The starting design was an antibody Fv modelled against the copper resistance protein NlpE from Bacteroidia. All structures and binding outcomes described here were predicted by computation, not measured.

Target sequence: MKQKLFLPILLIAVLFSACKKESTNDKQSEHSDSVIAVIHGSDSTTTAKTTIDWEGEYKGILPCEDCDGMEISLTLNFDYTFSQSISYIGKGGPYESQGNFEWGGSENIIVLKFEDGSQAKYLVSEEMITLLDENGERQGDEYVLRK

Starting design: VH: EVQLVQSGPELKKPGASVKVSCKASGYTPFSYSMNWVRQAPGQGLEWMGWIPDPDDPPTYADDFKGRFVFSLDTSVSTAYLQISSLKAEDTAVYYCERIFFMSNWGQGTLVTVSS VL: DIQVTQSPSSLSASVGDRVTITCITSTDEEYLANWYQQKPGKVPKLLISGTKNLQPGVPSRFSGSGSGTDFTLTISSLQPEDVATYYCLQYNRSSRTFGQGTKVEIK

Folding the sequences together gives this model.
Amino acid sequence: MKQKLFLPILLIAVLFSACKKESTNDKQSEHSDSVIAVIHGSDSTTTAKTTIDWEGEYKGILPCEDCDGMEISLTLNFDYTFSQSISYIGKGGPYESQGNFEWGGSENIIVLKFEDGSQAKYLVSEEMITLLDENGERQGDEYVLRK
Amino acid sequence: EVQLVQSGPELKKPGASVKVSCKASGYTPFSYSMNWVRQAPGQGLEWMGWIPDPDDPPTYADDFKGRFVFSLDTSVSTAYLQISSLKAEDTAVYYCERIFFMSNWGQGTLVTVSS
Amino acid sequence: DIQVTQSPSSLSASVGDRVTITCITSTDEEYLANWYQQKPGKVPKLLISGTKNLQPGVPSRFSGSGSGTDFTLTISSLQPEDVATYYCLQYNRSSRTFGQGTKVEIK
């Protein structure tokens, strides 16, 4: 599967510098490559999970290859559930979905797990979340949902 | 446009192995679950299992534990199904399917196992 | 693995008839259902996702309903191009199972 790279407007990670590192071998990601420059949190208590007010509703319009955009409303709940409303501009919607999410990326990334088996990875920062590609890489500023 | 293109038909003898590829193209804004579905001649669809995410291990339906192996190579956007120790009853069309709120199917790969 | 039963396994109806196909699982877990159409010699096509979400480009005569373990696909006015085999897929995060299929023909 090949992803098109949209323009990489580099958002400087909201902080810092740390490496994600030591996962267990069995669940070692095949994708543990150079995303480690994202958010540094070498202190175990300074991560997006622990320091950012991430609960709430995020909105935005994300790029869509086969439509004029994806209008998304995504709500993250403190119990690690989410709900999403998505409309494909010019195609159809809204479509409602829900699921649970897990923290990854040393507690700076959330992985949304939808009931249909699809997943989405977002980098969490102050008042916004940024959609990552399948490899956990940033895709540009147009991939942001904001509170 | 998202597309899944599978490798061509295979004719094999019992006991051989086969590896079916499923290459994804087009932009997809979300991570992938890649499903494999079998359809024997004249029969219905069978869900074989999936890889829910590139970082997760594969899950297999009960009848497909053992000789069937799923893998992903995200560097070339390609999923693989390998079947070892082929049997005549493995003769079927094998589909890959990916769901991102909208479903994409590969065109199917006919694997024929005959002595 | 769960067992999903579609009913009927085949049916024959006239153009314009209302057609219903049911899909029932054997467990008491809660599921969602997708509905697929497969025409002879073609790959399956998703019609309805998440029980009732009509996919883009699918005619509005198709609808889905149900909850829990009991789901229905309805074709409100059968058309000649609807001759196909229809499959439900019941799913949640932990399991997925196709029904055995329903062949729909025109009388």

Residues are numbered sequentially along each chain, not by an antibody scheme. Binder residues are prefixed HC (heavy chain) or LC (light chain), and all others belong to the target.

The Fv lay across the target's strands and adjoining loops. In CDR-H1, HC F30 rested on hydrophobic M70, A120 and L131, while HC D53 and HC D55 in CDR-H2 formed salt bridges with K121. CDR-H3 and CDR-L3 met the stretch from K113 to D116, which includes an acidic loop.

## Candidate 1

The first candidate combined HC D53N/R98E with LC R96Y. HC D53 had contacted Q119 and paired with K121, HC R98 had no stable target contact, and LC R96 had hydrogen-bonded to the backbone of E115 and D116. The modelled interface deteriorated sharply, leaving no reliable pose. Removing charges that complemented the target may have contributed, although the edits could not be separated.

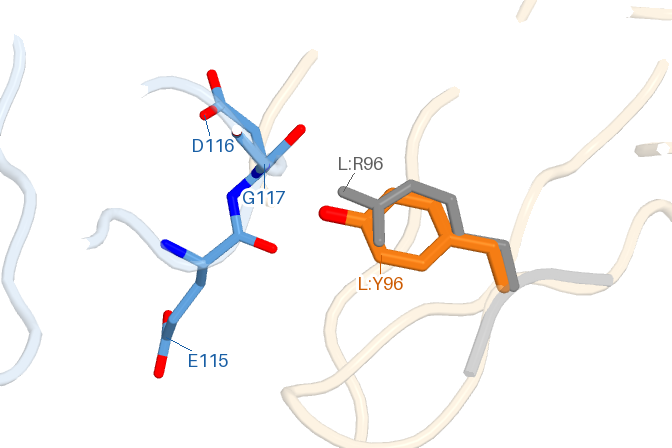
LC R96Y overlaid on the earlier pose near E115, D116 and G117, with the old side chain gray, the new one orange and target residues blue. Dashes in these pictures mark polar contacts in a single prediction; the text follows the consensus of the predictions, so the two can differ.

## Candidate 2

HC F30W/Y32R and LC R93H came next. HC F30 had lain on M70, A120 and L131, HC Y32 against E134, and LC R93 against K113, with a hydrogen bond to the F114 backbone. The modelled interface deteriorated, and the binder could not be placed with confidence. Tryptophan may have been too bulky for the hydrophobic patch, but either other edit could have been responsible.

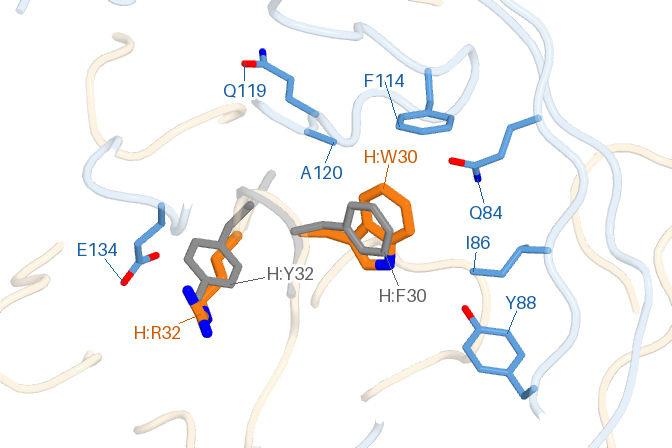
HC F30W/Y32R with I86, F114, A120 and E134.

## Candidate 3

HC P29R replaced a CDR-H1 proline that touched M70. The modelled interface was essentially unchanged in quality, and the starting design remained the current lead. In a shifted pose, the arginine lay against Q139 and Y143. LC R93 gained backbone hydrogen bonds while HC S31 and HC S33 lost theirs, so gains and losses probably cancelled.

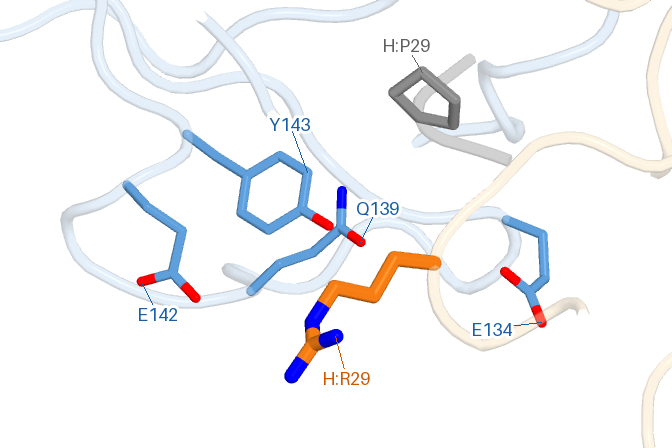
HC P29R near Q139 and Y143, with the old binder overlaid on the new pose.

## Candidate 4

LC R93Q changed the arginine that bonded to the F114 backbone and sat close to K113, another positive residue. The modelled interface improved greatly, making this the current lead. The pose shifted, and the glutamine hydrogen-bonded to N100 and the backbone of K113, F114 and E115, while contacting G117. A neutral amide probably relieved the charge repulsion and, being both donor and acceptor, suited the exposed backbone.

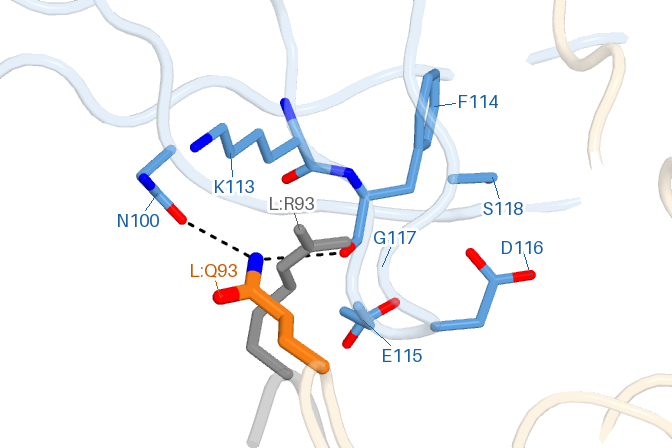
LC R93Q with N100 and the stretch from K113 to S118.

## Candidate 5

In HC F30I/Y32K/P54D, the phenylalanine had covered M70, I72, I86, A120 and L131, the tyrosine had touched E134, and the proline had lacked a steady partner. A large deterioration of the modelled interface followed, with no dependable pose. No single cause could be assigned, although this candidate, like candidate 2, put a basic residue at HC 32.

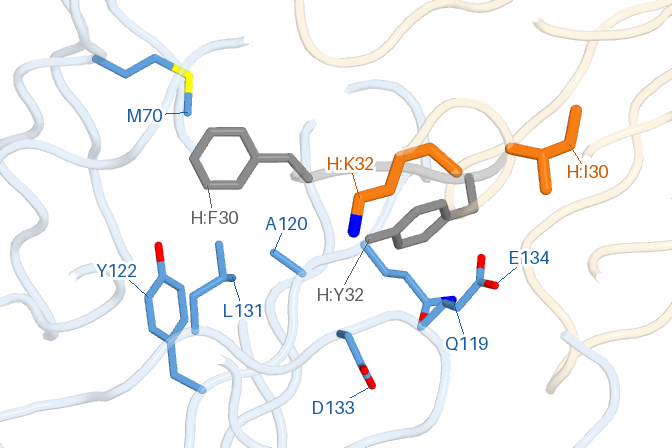
HC F30I/Y32K overlaid on the earlier pose near M70, L131 and E134.

## Candidate 6

HC W50Y/D53Y/F100L altered residues that had contacted, respectively, G117, the Q119 and K121 pair, and M70. The modelled interface neither improved nor deteriorated appreciably, so the current lead stayed. HC Y50 only grazed the loop, and HC L100 met F114. HC Y53 lay along Q119 and K121 and bonded to the D133 backbone, perhaps compensating for the lost salt bridge.

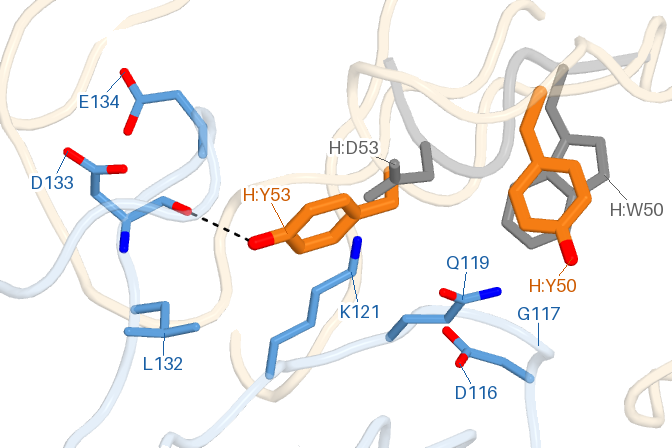
HC W50Y/D53Y with G117, Q119, K121 and D133.

## Candidate 7

This candidate carried HC D56E/M102I and LC R96K. HC D56 had hydrogen-bonded to Q119, HC M102 had no consistent contact, and LC R96 had lain against D116 and bonded to its backbone. Together the edits improved the modelled interface, and all were carried forward in the current lead. HC E56 added packing on Q119, HC I102 reached Y88, and LC K96 added a salt bridge with D116. Longer reach, hydrophobic contact and charge pairing could each have helped.

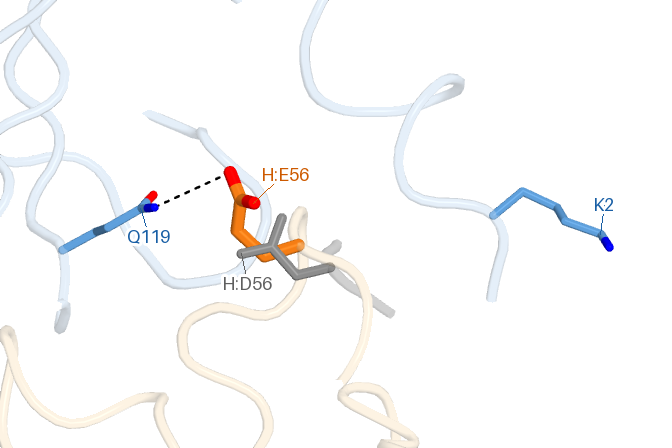
HC D56E with K2 and Q119.

## Candidate 8

HC P29N/F101Q was paired with LC Q93G. HC P29 had touched M70, HC F101 had rested on I86, Y95 and S97, and LC Q93 had bonded to N100 and the backbone from K113 to E115. The modelled interface deteriorated markedly. HC N29 bonded to the P63 backbone and HC Q101 to S97, while LC G93 kept only its backbone link to E115. The new polar contacts apparently could not replace the aromatic packing and glutamine bonds.

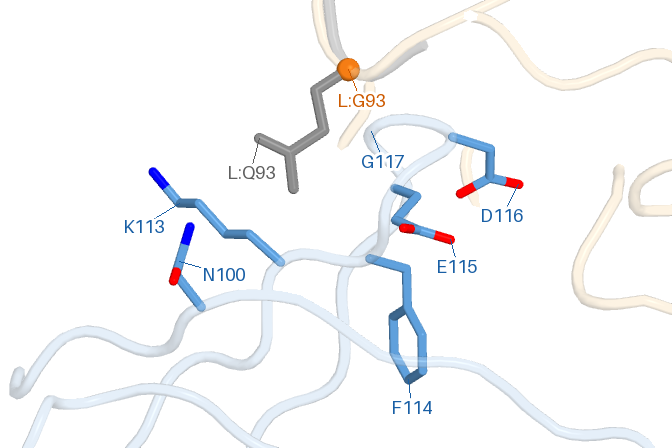
LC Q93G with N100, K113, F114 and E115.

## Candidate 9

HC F101P alone removed the CDR-H3 ring that lay on I86, Y95 and S97. The result was a deterioration of the modelled interface. The proline touched Y88 instead, the pose moved, and HC E56 lost its bond to Q119. Proline was probably too short to cover the same strand surface, and may also have constrained the loop.

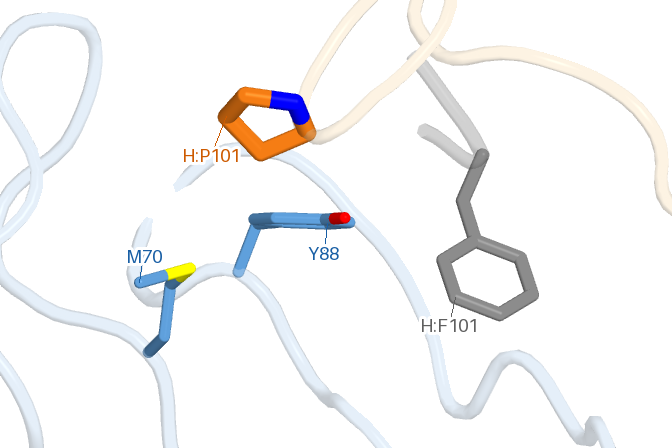
HC F101P near M70 and Y88, with the old binder overlaid on the new pose.

## Candidate 10

LC L32K exchanged a CDR-L1 leucine that leaned on E115. The modelled interface held level, and the edit was not retained. The lysine kept that contact and added a salt bridge with E115. Such a pair may gain little when both charges are already well solvated by water.

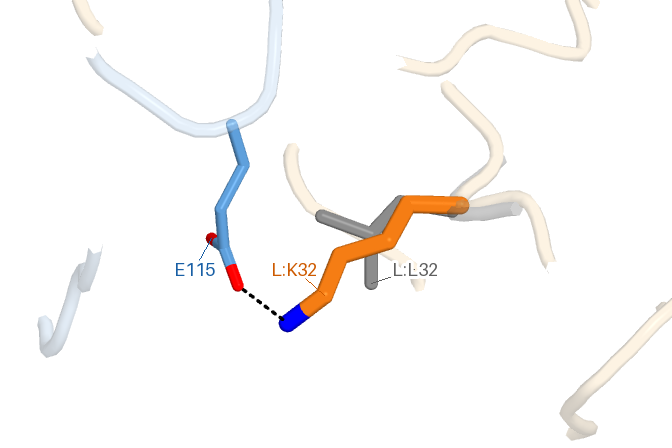
LC L32K beside E115.

## Candidate 11

Before HC E56S/F100Q/F101Y, the glutamate had bonded to Q119, HC F100 had contacted F114 and bonded through its backbone to Y88, and HC F101 had covered I86, Y95 and S97. The modelled interface deteriorated. In a displaced pose, HC S56 scarcely reached Q119, HC Q100 had no stable contact, and HC Y101 lay on Y88. Lost reach and disrupted CDR-H3 packing were both plausible causes.

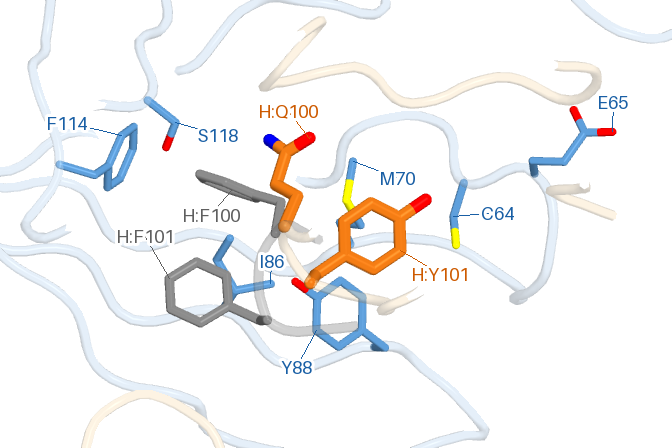
HC F100Q/F101Y with I86, Y88 and F114.

## Candidate 12

HC P52K/F101Y was combined with LC Y91E. HC P52 had brushed G117, S118 and Q119, HC F101 had sat on I86, Y95 and S97, and LC Y91 had touched D116. Here the modelled interface deteriorated severely, and no credible pose emerged. A glutamate beside D116 would be expected to repel it, though the heavy-chain edits may have shared the responsibility.

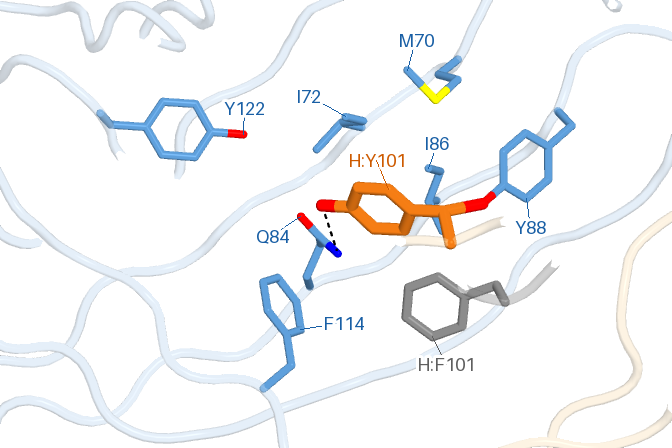
HC F101Y with M70, I86, Y88 and F114.

## Candidate 13

HC Y27Q/P54Y accompanied LC Q93H. HC Y27 had contacted Y143 and bonded through its backbone to E65, HC P54 had touched E134, and LC Q93 had bonded to N100 and the backbone from K113 to E115. The modelled interface deteriorated heavily, with no trustworthy placement. Histidine at LC 93, also present in candidate 2, may have been unable to reproduce the glutamine's bonding geometry, but it was never tested alone.

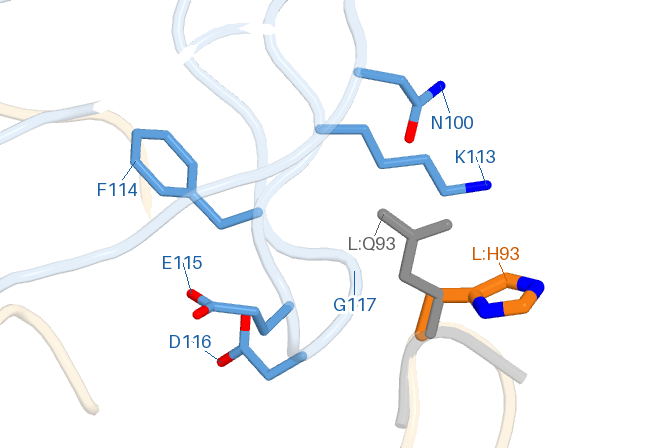
LC Q93H overlaid on the earlier pose near N100, K113, F114 and E115.

## Candidate 14

HC Y27W/D53E/I102P changed the tyrosine at E65 and Y143, the aspartate at Q119 and K121, and the isoleucine on Y88. The deterioration of the modelled interface was large. HC W27 kept only the backbone bond to E65, HC E53 preserved the aspartate's contacts, and HC P102 hardly reached Y88. HC F100 also lost its bond to Y88 and HC F101 its contact with Y95, suggesting that the proline may have distorted CDR-H3.

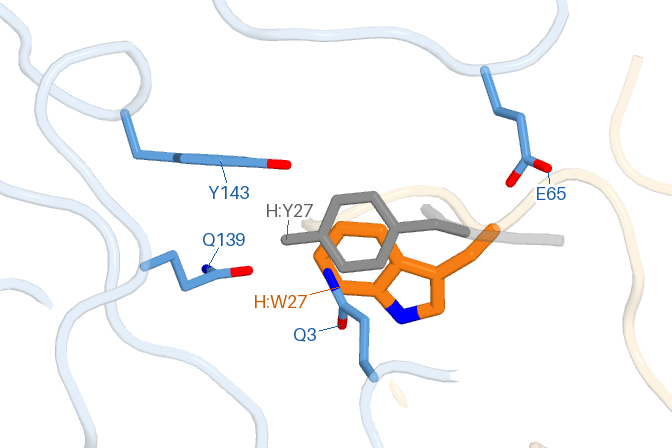
HC Y27W with E65, Q139 and Y143.

## Candidate 15

HC G26S/F30H was joined by LC Y91L. HC G26 had skimmed E65, HC F30 had spanned L62, M70, I72, I86 and L131, and LC Y91 had rested on D116. With these edits the modelled interface deteriorated. HC S26 bonded to E65 and LC L91 still touched D116, but HC H30 retained only M70 and I72. A polar ring was probably a poor match for this hydrophobic patch.

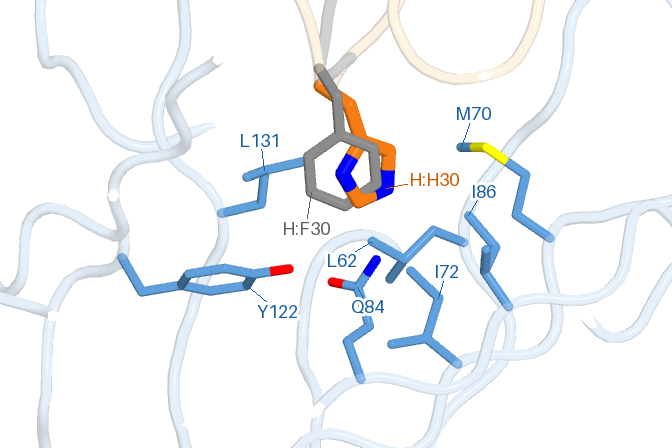
HC F30H with L62, M70, I72, I86 and L131.

## Candidate 16

HC S33T was tested with LC K52S/Q93P. Neither HC S33 nor LC K52 had a persistent contact, whereas LC Q93 had bonded to N100 and the backbone from K113 to E115. The modelled interface deteriorated. HC T33 reached S118, LC S52 remained unengaged, and LC P93 merely touched E115. Proline lacks both a side-chain amide and a backbone NH, so lost hydrogen bonds were the likeliest explanation.

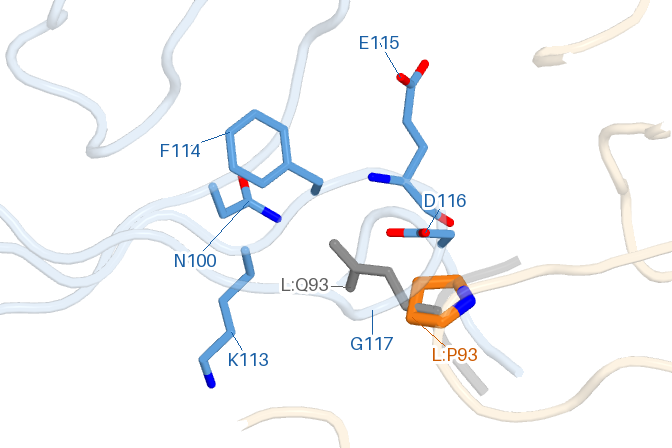
LC Q93P with N100, K113, F114 and E115.

## Candidate 17

In HC F30I/S31V/I99L, the phenylalanine had spanned L62, M70, I72, I86 and L131, the serine had no steady contact, and the isoleucine had only brushed D116. The modelled interface improved, and this candidate became the current lead. HC I30 held M70, I72 and L131, HC V31 packed against F114, S118 and Q119, and HC L99 remained marginal. The valine's added packing may have outweighed the smaller footprint at HC 30, though no edit was isolated. HC F30I had also appeared in candidate 5, so its outcome evidently depended on context.

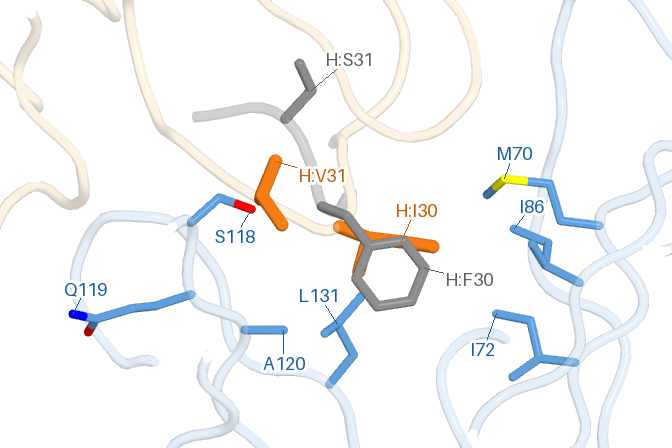
HC F30I/S31V with M70, I72, S118, Q119 and L131.

## The final design and the target's preferences

Candidate 17 was the best design overall, carrying HC F30I/S31V/D56E/I99L/M102I and LC R93Q/R96K. Its interface was confidently modelled and greatly improved over the start.

Final design: VH: EVQLVQSGPELKKPGASVKVSCKASGYTPIVYSMNWVRQAPGQGLEWMGWIPDPDEPPTYADDFKGRFVFSLDTSVSTAYLQISSLKAEDTAVYYCERLFFISNWGQGTLVTVSS VL: DIQVTQSPSSLSASVGDRVTITCITSTDEEYLANWYQQKPGKVPKLLISGTKNLQPGVPSRFSGSGSGTDFTLTISSLQPEDVATYYCLQYNQSSKTFGQGTKVEIK

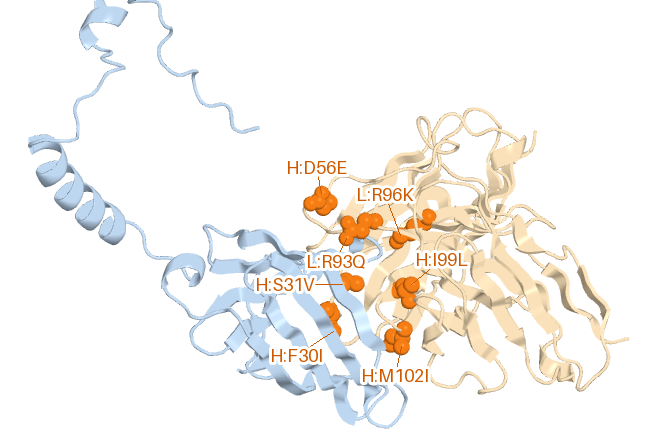
The final complex, with the target pale blue, the binder pale orange and side chains that differ from the start as orange spheres.

The predictions favored hydrophobic side chains over the target's strands: isoleucine or phenylalanine at HC 30 for M70, I72 and L131, and phenylalanine at HC 101 for I86, Y95 and S97. Valine at HC 31 against F114 and isoleucine at HC 102 against Y88 fitted this pattern, though each arrived with other edits.

Around these patches, the predictions favored matched polar groups. The clearest was neutral glutamine at LC 93, bonding to the backbone beside K113. The best design also set lysine at LC 96 against D116, glutamate at HC 56 against Q119, and aspartates at HC 53 and HC 55 against K121. An extra salt bridge at E115 brought no predicted gain.

Single edits argued against a positive charge at LC 93 and proline at HC 101. Combined edits cautioned, less conclusively, against polar residues at HC 30 or in the CDR-H3 contact positions, basic residues at HC 32, an acid facing D116, and glycine, histidine or proline at LC 93.